The target is killer cell lectin-like receptor subfamily B member 1B allele B from Polypteridae, the bichir family of fishes; the stretch used here may be a single domain of it. Receptors of this family are related to C-type lectins and are best known from natural killer cells.

Target sequence: MDVQSGMAVSLCYIFEGTKVVNFCPETWMQVKANCYFISVRRSTWAESNKHCSSHGAQLVVIEDEEGLEFLFLQCRRFLTFWIGLNRSPQEEWRWVNNELFNHSRWTLGVSAGGHCACVAQESIESLNCSSQHHWICRMAVANY

The binder is a minibinder of 63 residues, a short helical protein.

Starting binder sequence: QEFSADAFFAFFLILLMAEEIKDGEDVEETYRRAQRFVEENDFSEEEKEELQRKIDYLFRQAQ

This is the structural model for those sequences.
């Protein structure tokens, strides 16, 4: 049985001798090692994450300051995007990859009754999970 | 390939244009508008090529 790296090399050779083909679906945009989907429709947080999951992805998780700045730059014309951060009542905020939200690193704007997070106008905000907003999915690039 | 924030936002606008065709907008006129938008902005050659590929794919699917 081939190791992980050996399988990746075998897949490259299968494509008519070319080592690399398209890594992201046609309607997704590759940024470094990730593929991103940005929705033109609006939906609730749960339906947005379900959409991402149906494509093998998740609502975007912010892993560093560069990633957050990239998301803020998409918030032109007062656009608001769901991200992969929510909480149950009386629970701590948690990313969809199961990591706890780091309040020492990031600032979360609090609104009454808000249990789902979005990015808007250079801030991370909590909003009602049933509100309808655009969303951004992220998945790792296959064969990267 | 690392895309600028402007190129990523341009992709969002192109997706919106493709949705307008599904709602009855003229396909040829909208396709040319998308192409002009990409050509008239200060994107890198790699960004222009990728954005054009997205336009071709999306407009083929919308017809």
């Amino acid at each position: 049985m081939d190791v992980q790296s050996g399988m990746a090399v075998s897949l490259c050779y299968i494509f008519e001798g070319t080592k690399v083909v398209n890594f992201c679906p046609e309607t997704w945009m590759q940024v470094k090692a990730n593929c991103y989907f940005i929705s033109v429709r609006r939906s609730t947080w749960a339906e947005s994450n379900k959409h991402c999951s149906s494509h093998g992805a998740q609502l975007v998780v912010i892993e560093d300051e560069e990633g957050l700045e990239f998301l803020f730059l998409q918030c032109r014309r007062f656009l608001t995007f769901w991200i992969g951060l929510n909480r149950s009542p009386q629970e701590e905020w948690r990313w969809v990859n199961n990591e706890l939200f780091n309040h020492s690193r990031w600032t979360l704007g609090v609104s009454a009754g808000g249990h789902c997070a979005c990015v808007a106008q250079e801030s991370i905000e909590s909003l009602n999970c049933s509100s309808q907003h655009h969303w951004i999915c992220r998945m790792a690039v296959a064969n990267y | 390939q690392e895309f600028s924030a402007d190129a990523f936002f341009a992709f969002f606008l192109i997706l919106l244009m493709a949705e307008e065709i599904k709602d009855g907008e003229d396909v040829e006129e909208t396709y040319r508008r998308a192409q002009r938008f990409v050509e008239e902005n200060d994107f890198s050659e790699e960004e222009k090529e990728e954005l054009q590929r997205k336009i071709d794919y999306l407009f083929r699917q919308a017809q």

The site in question is a mixed surface on the target. A loop (Pro25, Glu26, Thr27, Trp28) leads into a strand (Met29, Gln30, Val31). Beside it lie a second strand with Phe37 and Ile38, the loop residues Ser39 and Val40, and a helix carrying Phe70, Leu73 and Gln74. Arg76, Arg77, Leu79, Phe81, His134 and Tyr144 fill in the edges. Much of this is greasy, but charged groups and exposed backbone are mixed in, so a binder has both kinds of surface to answer.

No one has measured this binding in the laboratory: the structures and the outcomes described here are all computed. The starting binder could not be placed on the target with any confidence. It serves as the first incumbent, and each round mutates whichever design is the incumbent at that point.

### Round 1: Phe3→Asp/Lys54→Arg

In this round's prediction, Phe3→Asp/Lys54→Arg renders the binder less sticky toward the target, so the incumbent stayed. Residue 3 sits in the loop before the binder's first helix, and residue 54 in its third helix. The first mutation swapped a greasy ring for a negative charge; the second kept a positive charge in a different shape. Neither the old nor the new side chains had a dependable position against the target, so the contacts cannot explain the drop.

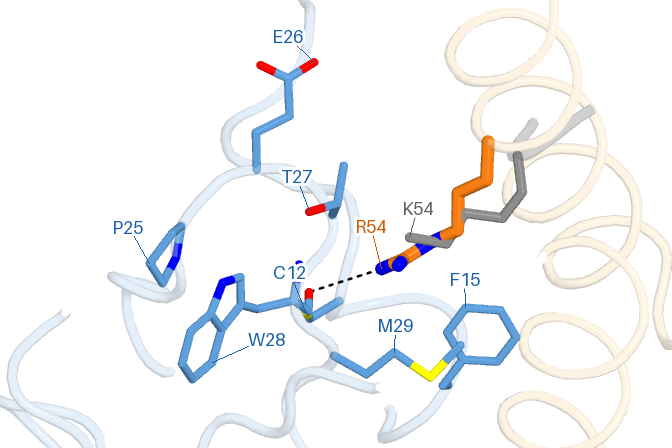
Close-up of Lys54→Arg, with the old side chain gray, the new one orange and target residues, including Glu26, Trp28 and Met29, blue. These views use one predicted model apiece and draw its polar contacts as dashes; the text goes by what most predictions agree on, which may be fewer bonds.

### Round 2: Phe3→Ile/Phe12→Leu

It is binding to the target that is assessed for the Phe3→Ile/Phe12→Leu variant, and the variant is predicted to bind less strongly than the incumbent, which was kept. Residue 12 lies on the first helix. Both mutations kept a hydrophobic side chain but gave up an aromatic ring. That loss may have mattered, though with no trustworthy pose before or after, it remains a guess, and the two changes cannot be separated.

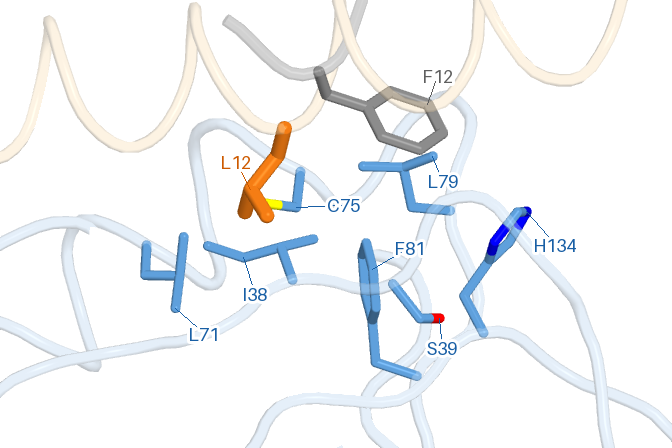
Close-up of Phe12→Leu, with target residues Ile38, Leu79, Phe81 and His134 among those drawn.

### Round 3: Phe12→Tyr/Glu19→Pro

Phe12→Tyr/Glu19→Pro on this binder: predicted to bind the target more loosely, so neither mutation was carried forward. Phe12→Tyr added a hydroxyl to the ring, while Glu19→Pro put a proline further along the same helix. Proline disrupts helices, so the likeliest inference is damage to the binder's own fold. No contacts were resolved well enough to test that, or to clear the tyrosine.

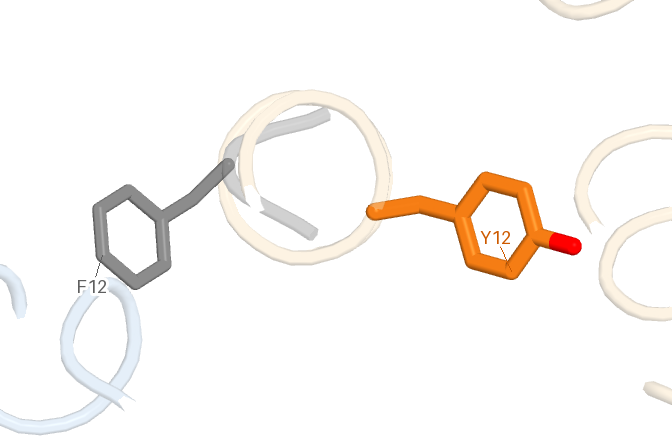
Close-up of Phe12→Tyr, with the old binder laid onto the new pose and no target residue close enough to be drawn.

### Round 4: Phe3→Leu/Tyr57→Gln

The thing to know about Phe3→Leu/Tyr57→Gln is that it weakens the predicted interaction with the target, and the starting design remained the incumbent. Leucine in the opening loop is still hydrophobic but not aromatic. On the third helix, glutamine replaced an aromatic ring with a smaller polar chain. Both mutations removed a ring, which may be part of the story, but again no reliable contacts show what either residue was doing.

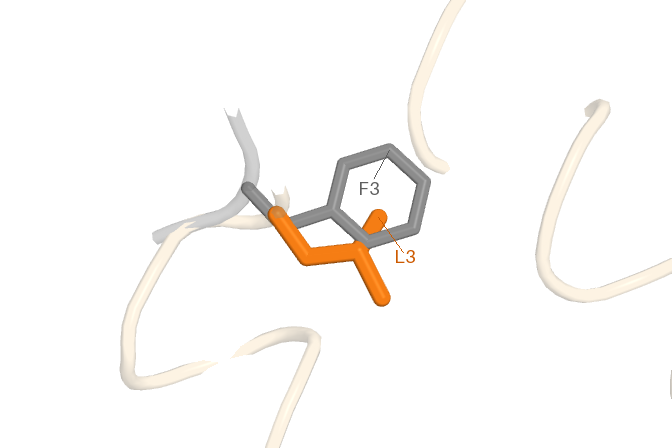
Close-up of Phe3→Leu, with the old binder laid onto the new pose and no target residue close enough to be drawn.

### Round 5: Leu15→Arg/Leu16→Met

In this round's prediction, Leu15→Arg/Leu16→Met renders the binder stickier toward the target, and both mutations were carried forward. The two residues are neighbors on the first helix. Neither leucine had a settled place before; now the complex had a confident pose. Arg15 lay against Phe37 and Val40, and its side chain hydrogen-bonded to the backbone of Ile38. Met16 rested on Val40. Arginine plausibly suits this spot because its long chain can cover greasy residues while its charged end meets polar backbone. Since the mutations came together, the share owed to each is unknown.

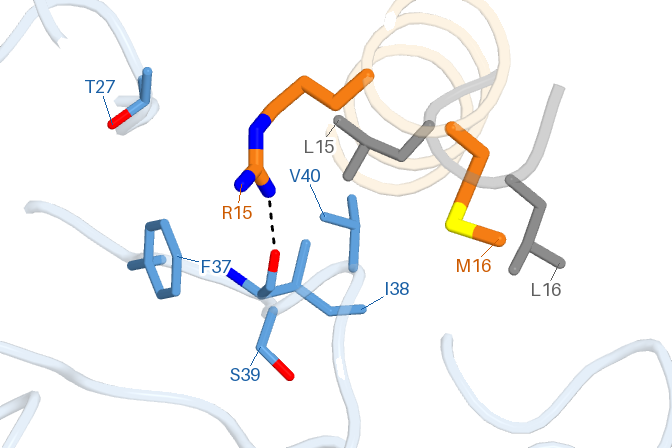
Close-up of Leu15→Arg and Leu16→Met, with target residues Phe37, Ile38 and Val40 among those drawn.

### Round 6: Phe9→Trp/Phe11→His

The Phe9→Trp/Phe11→His variant was assessed for binding to the target, and it is predicted to bind far less strongly than the incumbent, which was retained. Both residues are on the first helix. In the incumbent, Phe9 packed against Gln74, Arg76 and Leu79, and Phe11 against Thr27, Trp28 and Met29. With the pair mutated, the confident pose was gone. Tryptophan is bulkier than phenylalanine and histidine more polar, so either could have upset a snug, greasy contact.

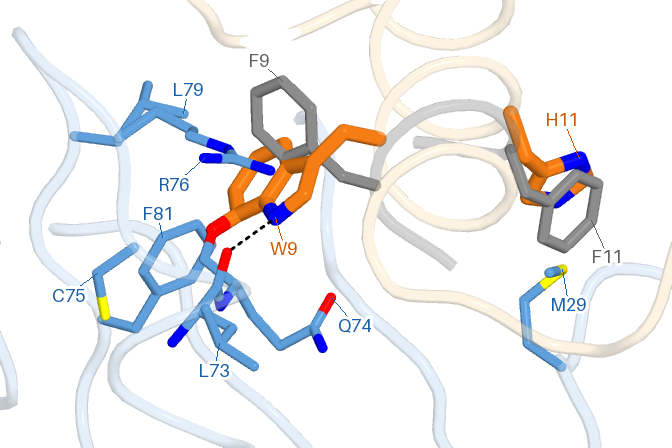
Close-up of Phe9→Trp and Phe11→His, with target residues Met29, Gln74, Arg76 and Leu79 among those drawn.

### Round 7: Glu2→Tyr/Lys54→Ser

Glu2→Tyr/Lys54→Ser on this binder: predicted to bind the target much more loosely, leaving the incumbent in place. Glu2, in the opening loop, had lain against Lys32 and hydrogen-bonded to Tyr144. Lys54, on the third helix, had formed a salt bridge with Glu26 and a hydrogen bond to that residue's backbone. The variant had no dependable pose. Both mutations removed a charge that sat near an opposite one on the target, which probably contributed to the loss.

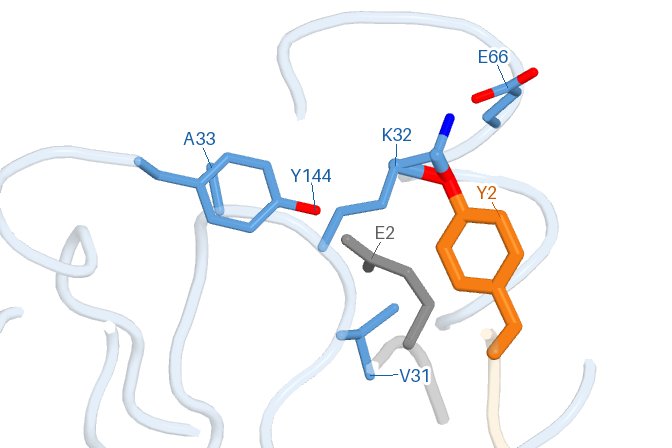
Close-up of Glu2→Tyr, with target residues Lys32 and Tyr144 among those drawn.

### Round 8: Gln1→Leu/Ala18→Ile

The thing to know about Gln1→Leu/Ala18→Ile is that it strengthens the predicted interaction with the target; both mutations joined the incumbent. Yet neither residue did much at the interface. Residue 1, at the chain's start, only grazed Gln30 before and after, and residue 18, on the first helix, had no steady contact in either form. The visible gain was elsewhere: Lys54 added a hydrogen bond to the backbone of Trp28. How the mutations would have caused that is not apparent from the contacts.

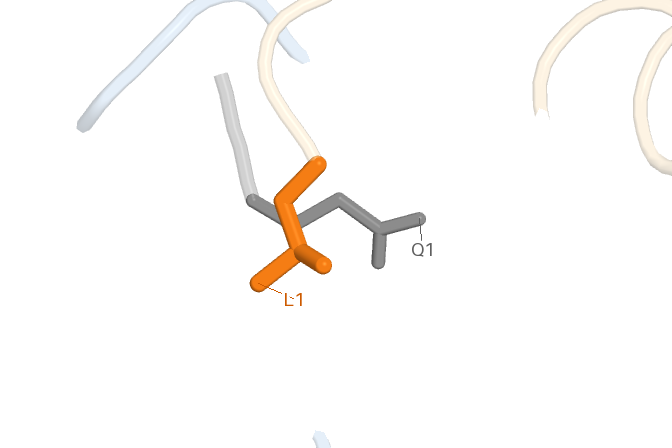
Close-up of Gln1→Leu, with no target residue close enough to be drawn.

### Round 9: Phe8→Ala/Asp23→Asn

In this round's prediction, Phe8→Ala/Asp23→Asn renders the binder stickier toward the target, and the pair was carried forward. Phe8, on the first helix, had touched Met29, Tyr36, Ile38, Phe70 and Gln74; Ala8 kept only Met29 and Phe70. Residue 23 had no steady contact in either form. Meanwhile Phe12 gained contacts with Ser39 and Phe81, and Met16 with His134. A plausible reading is that the smaller alanine let its neighbors on the helix settle better, so fewer contacts at one position need not mean a poorer interface.

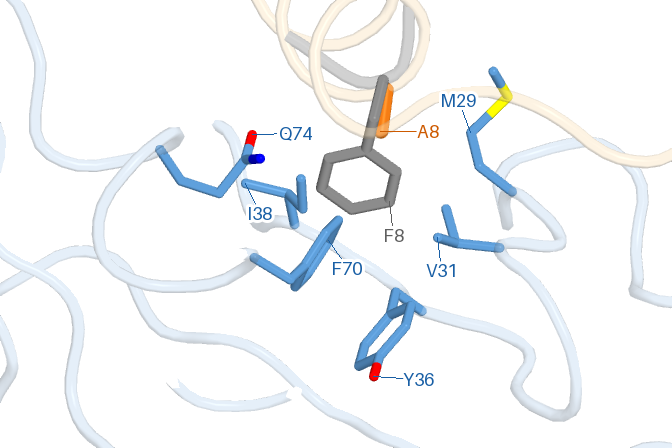
Close-up of Phe8→Ala, with target residues Met29, Tyr36, Ile38 and Phe70 among those drawn.

### Round 10: Phe3→Tyr/Arg15→Asn

The Phe3→Tyr/Arg15→Asn variant was assessed for binding to the target, and it is predicted to bind far less strongly than the incumbent, which was kept. By now Phe3 had a clear role: its ring packed on Met29 while its backbone hydrogen-bonded with that of Gln30. Arg15 still covered Phe37 and Val40 and reached the backbone of Ile38. None of this survived in a confident pose. Asparagine is much shorter than arginine and uncharged, so it probably could not do the same work, although the tyrosine may share the blame.

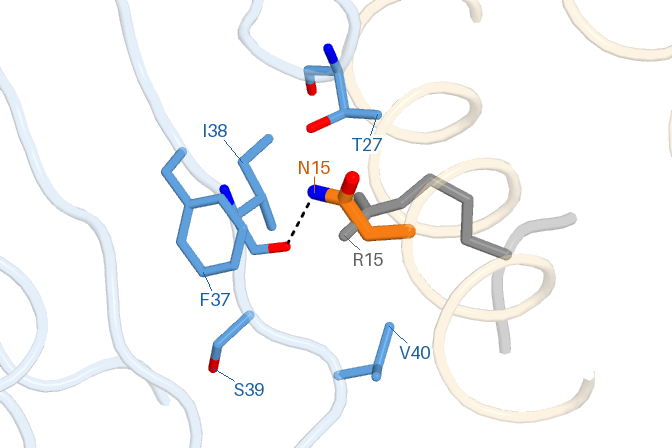
Close-up of Arg15→Asn, with target residues Phe37, Ile38 and Val40 among those drawn.

### Round 11: Phe9→Trp/Glu19→Leu

Phe9→Trp/Glu19→Leu on this binder: predicted to bind the target much more loosely, so the incumbent was unchanged. Phe9 had been packing on Gln74, Arg76 and Leu79, and Glu19, further along the helix, on Val40. Neither contact could be placed reliably afterward. This was a second appearance for Trp9, with a different partner, and the result fits the idea that its extra bulk is unwelcome there. It does not prove it, since Glu19 changed too.

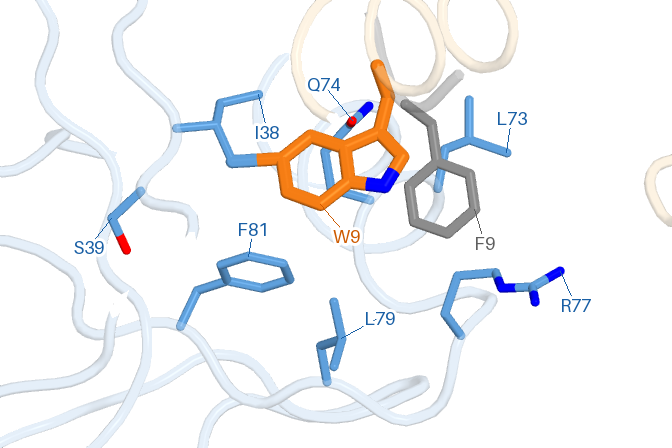
Close-up of Phe9→Trp, with target residues Gln74, Arg77 and Leu79 among those drawn.

### Round 12: Arg15→Lys/Lys54→Phe

The thing to know about Arg15→Lys/Lys54→Phe is that it greatly weakens the predicted interaction with the target, and it was not adopted. Lysine at 15 kept the positive charge that arginine had used beside Phe37, Ile38 and Val40. Phenylalanine at 54 kept none: Lys54 had been bridging to Glu26, hydrogen-bonding to the backbone of Glu26 and Trp28, and packing on Met29. Losing the charge opposite Glu26 is a likely cost, but the effect of Lys15 cannot be told apart from it.

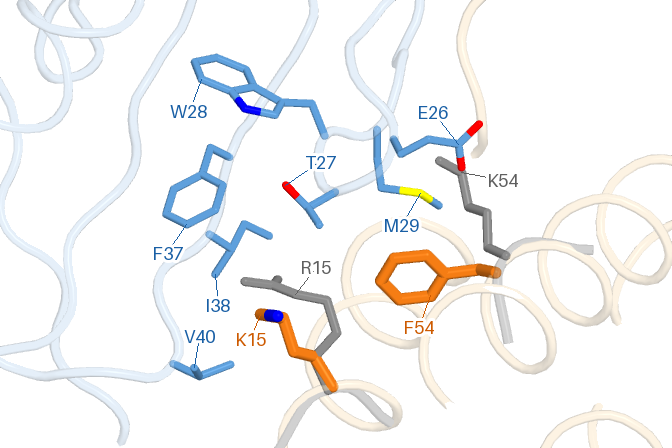
Close-up of Arg15→Lys and Lys54→Phe, with the variant laid onto the earlier design's pose near target residues Glu26, Trp28, Ile38 and Val40.

### Round 13: Phe9→Leu/Phe12→Asn

In this round's prediction, Phe9→Leu/Phe12→Asn renders the binder far less sticky toward the target, and the incumbent stood. Phe9 had its usual contacts with Gln74, Arg76 and Leu79. Phe12 was more deeply involved, packing against Ile38, Ser39, Val40, Leu79, Phe81 and His134. Placing polar asparagine among so many hydrophobic neighbors probably hurt. The leucine was a milder change, but its own effect was not isolated.

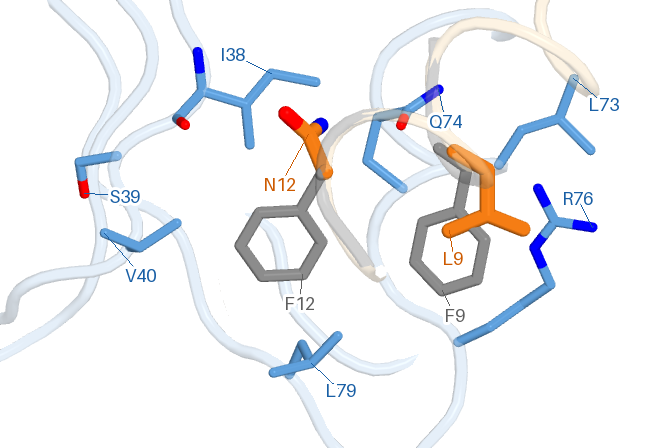
Close-up of Phe12→Asn and Phe9→Leu, with the variant laid onto the earlier design's pose near target residues Ile38, Val40, Gln74 and Leu79.

### Round 14: Ala5→His/Phe11→Arg

The Ala5→His/Phe11→Arg variant was assessed for binding to the target, and it is predicted to bind far less strongly than the incumbent, which was retained. Ala5, near the start of the first helix, had sat against Phe70 and Leu73, with its backbone hydrogen-bonded to Gln74. Phe11 had packed on Thr27 and Met29. The variant had no confident pose. Both replacements are larger or more polar than what they displaced, and there may have been little room for histidine where alanine had fitted closely.

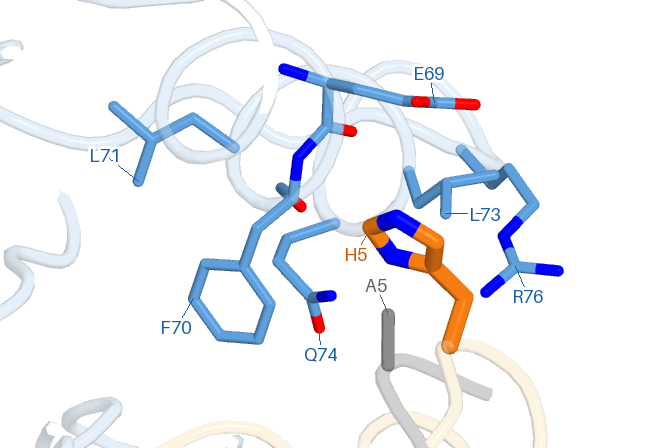
Close-up of Ala5→His, with the variant laid onto the earlier design's pose near target residues Phe70, Leu73 and Gln74.

### Round 15: Leu1→Phe/Phe11→Tyr

Leu1→Phe/Phe11→Tyr on this binder: predicted to bind the target more tightly, and both mutations were carried forward. Residue 1 still did no more than graze Gln30. Tyr11 kept the packing on Thr27 and Met29 and added a side-chain hydrogen bond to the backbone of Glu26. Glu2 also gained a hydrogen bond, to the backbone of Lys32. Tyrosine seems to suit this place because it keeps the aromatic ring and adds a polar group, though Phe1 may have helped too.

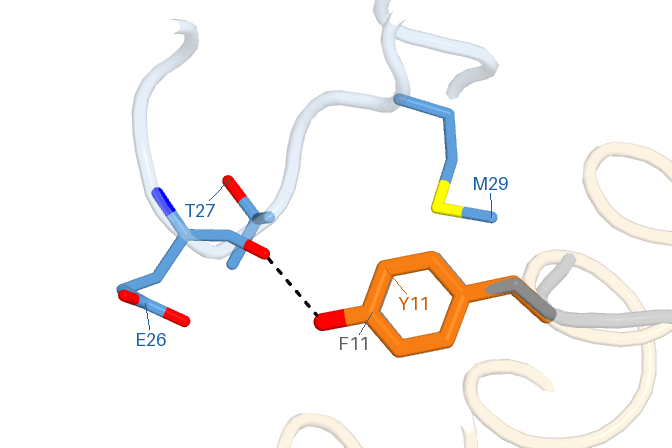
Close-up of Phe11→Tyr, with target residues Glu26, Thr27 and Met29 drawn.

### Round 16: Phe3→Met/Tyr11→His

The thing to know about Phe3→Met/Tyr11→His is that it greatly weakens the predicted interaction with the target, so the incumbent kept both aromatic residues. Phe3 had been packing on Met29 and pairing its backbone with Gln30; Tyr11 had been holding Glu26, Thr27 and Met29. No confident pose remained. Methionine is hydrophobic but has no ring, and histidine is smaller and more polar than tyrosine. Either change could plausibly have loosened the contacts around Met29.

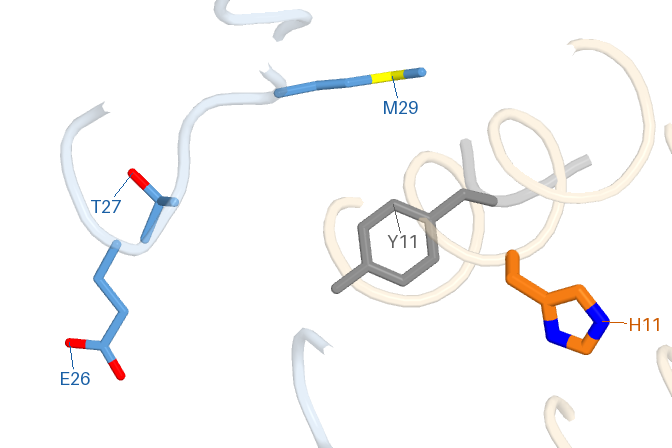
Close-up of Tyr11→His, with target residues Glu26, Thr27 and Met29 drawn.

### Round 17: Arg15→Phe/Lys54→Met

In this round's prediction, Arg15→Phe/Lys54→Met renders the binder far less sticky toward the target, and it was not adopted. Both mutations exchanged a positive charge for a hydrophobic side chain. Arg15 had combined packing on Phe37 and Val40 with a hydrogen bond to the backbone of Ile38; Lys54 had combined packing on Met29 with its salt bridge to Glu26. The new side chains could still offer grease but not charge, which is probably why they fell short.

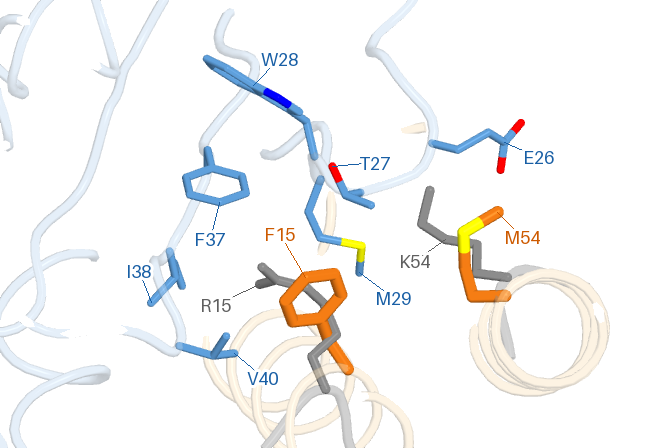
Close-up of Arg15→Phe and Lys54→Met, with the variant laid onto the earlier design's pose near target residues Glu26, Met29, Phe37 and Ile38.

### The final design

The best design overall was the one from round 15. It is predicted to bind far more strongly than the starting binder, and its modelled interface is confident.

Final binder sequence: FEFSADAAFAYFLIRMMIEEIKNGEDVEETYRRAQRFVEENDFSEEEKEELQRKIDYLFRQAQ

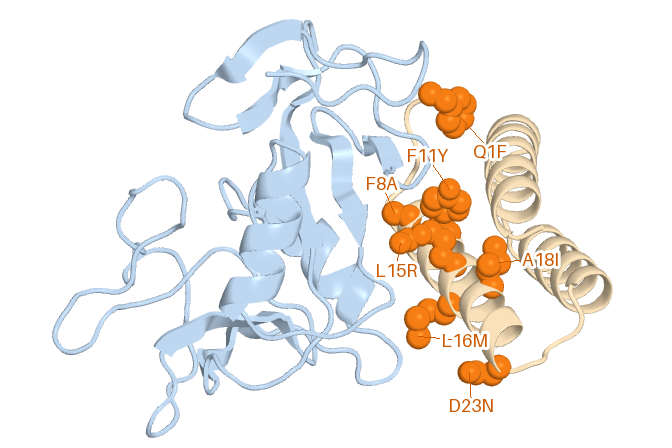
The whole final complex, with the target pale blue, the binder pale orange and the side chains that differ from the start shown as orange spheres.

### What this target wants from a binder

The predictions favor a first helix that lays small and aromatic residues against the target's greasy surface. Phe9 and Phe12 carry much of that packing, and no replacement tried at either place was kept. Small residues belong at 5 and 8, where alanine sits close to Phe70. Tyrosine is favored at 11, while histidine and arginine there coincided with large losses. In the loop before the helix, Phe3 is favored over all five alternatives tried, and Glu2 suits the neighborhood of Lys32 and Tyr144.

Two positive residues frame the rest. Arginine is favored at 15, where asparagine, lysine and phenylalanine all appeared in losing pairs. Lysine is favored at 54, facing Glu26, where arginine, serine, phenylalanine and methionine did no better. Met16 adds packing on Val40 and His134, and Asp6 forms a salt bridge with Arg76, though no mutation tested that one.

What to avoid, on these predictions, is extra bulk at 9, polar groups at 12, and the loss of charge at 15 or 54. Every mutation was tried as part of a pair, so these are well-founded suspicions rather than isolated effects, and only experiment can show whether the final design binds.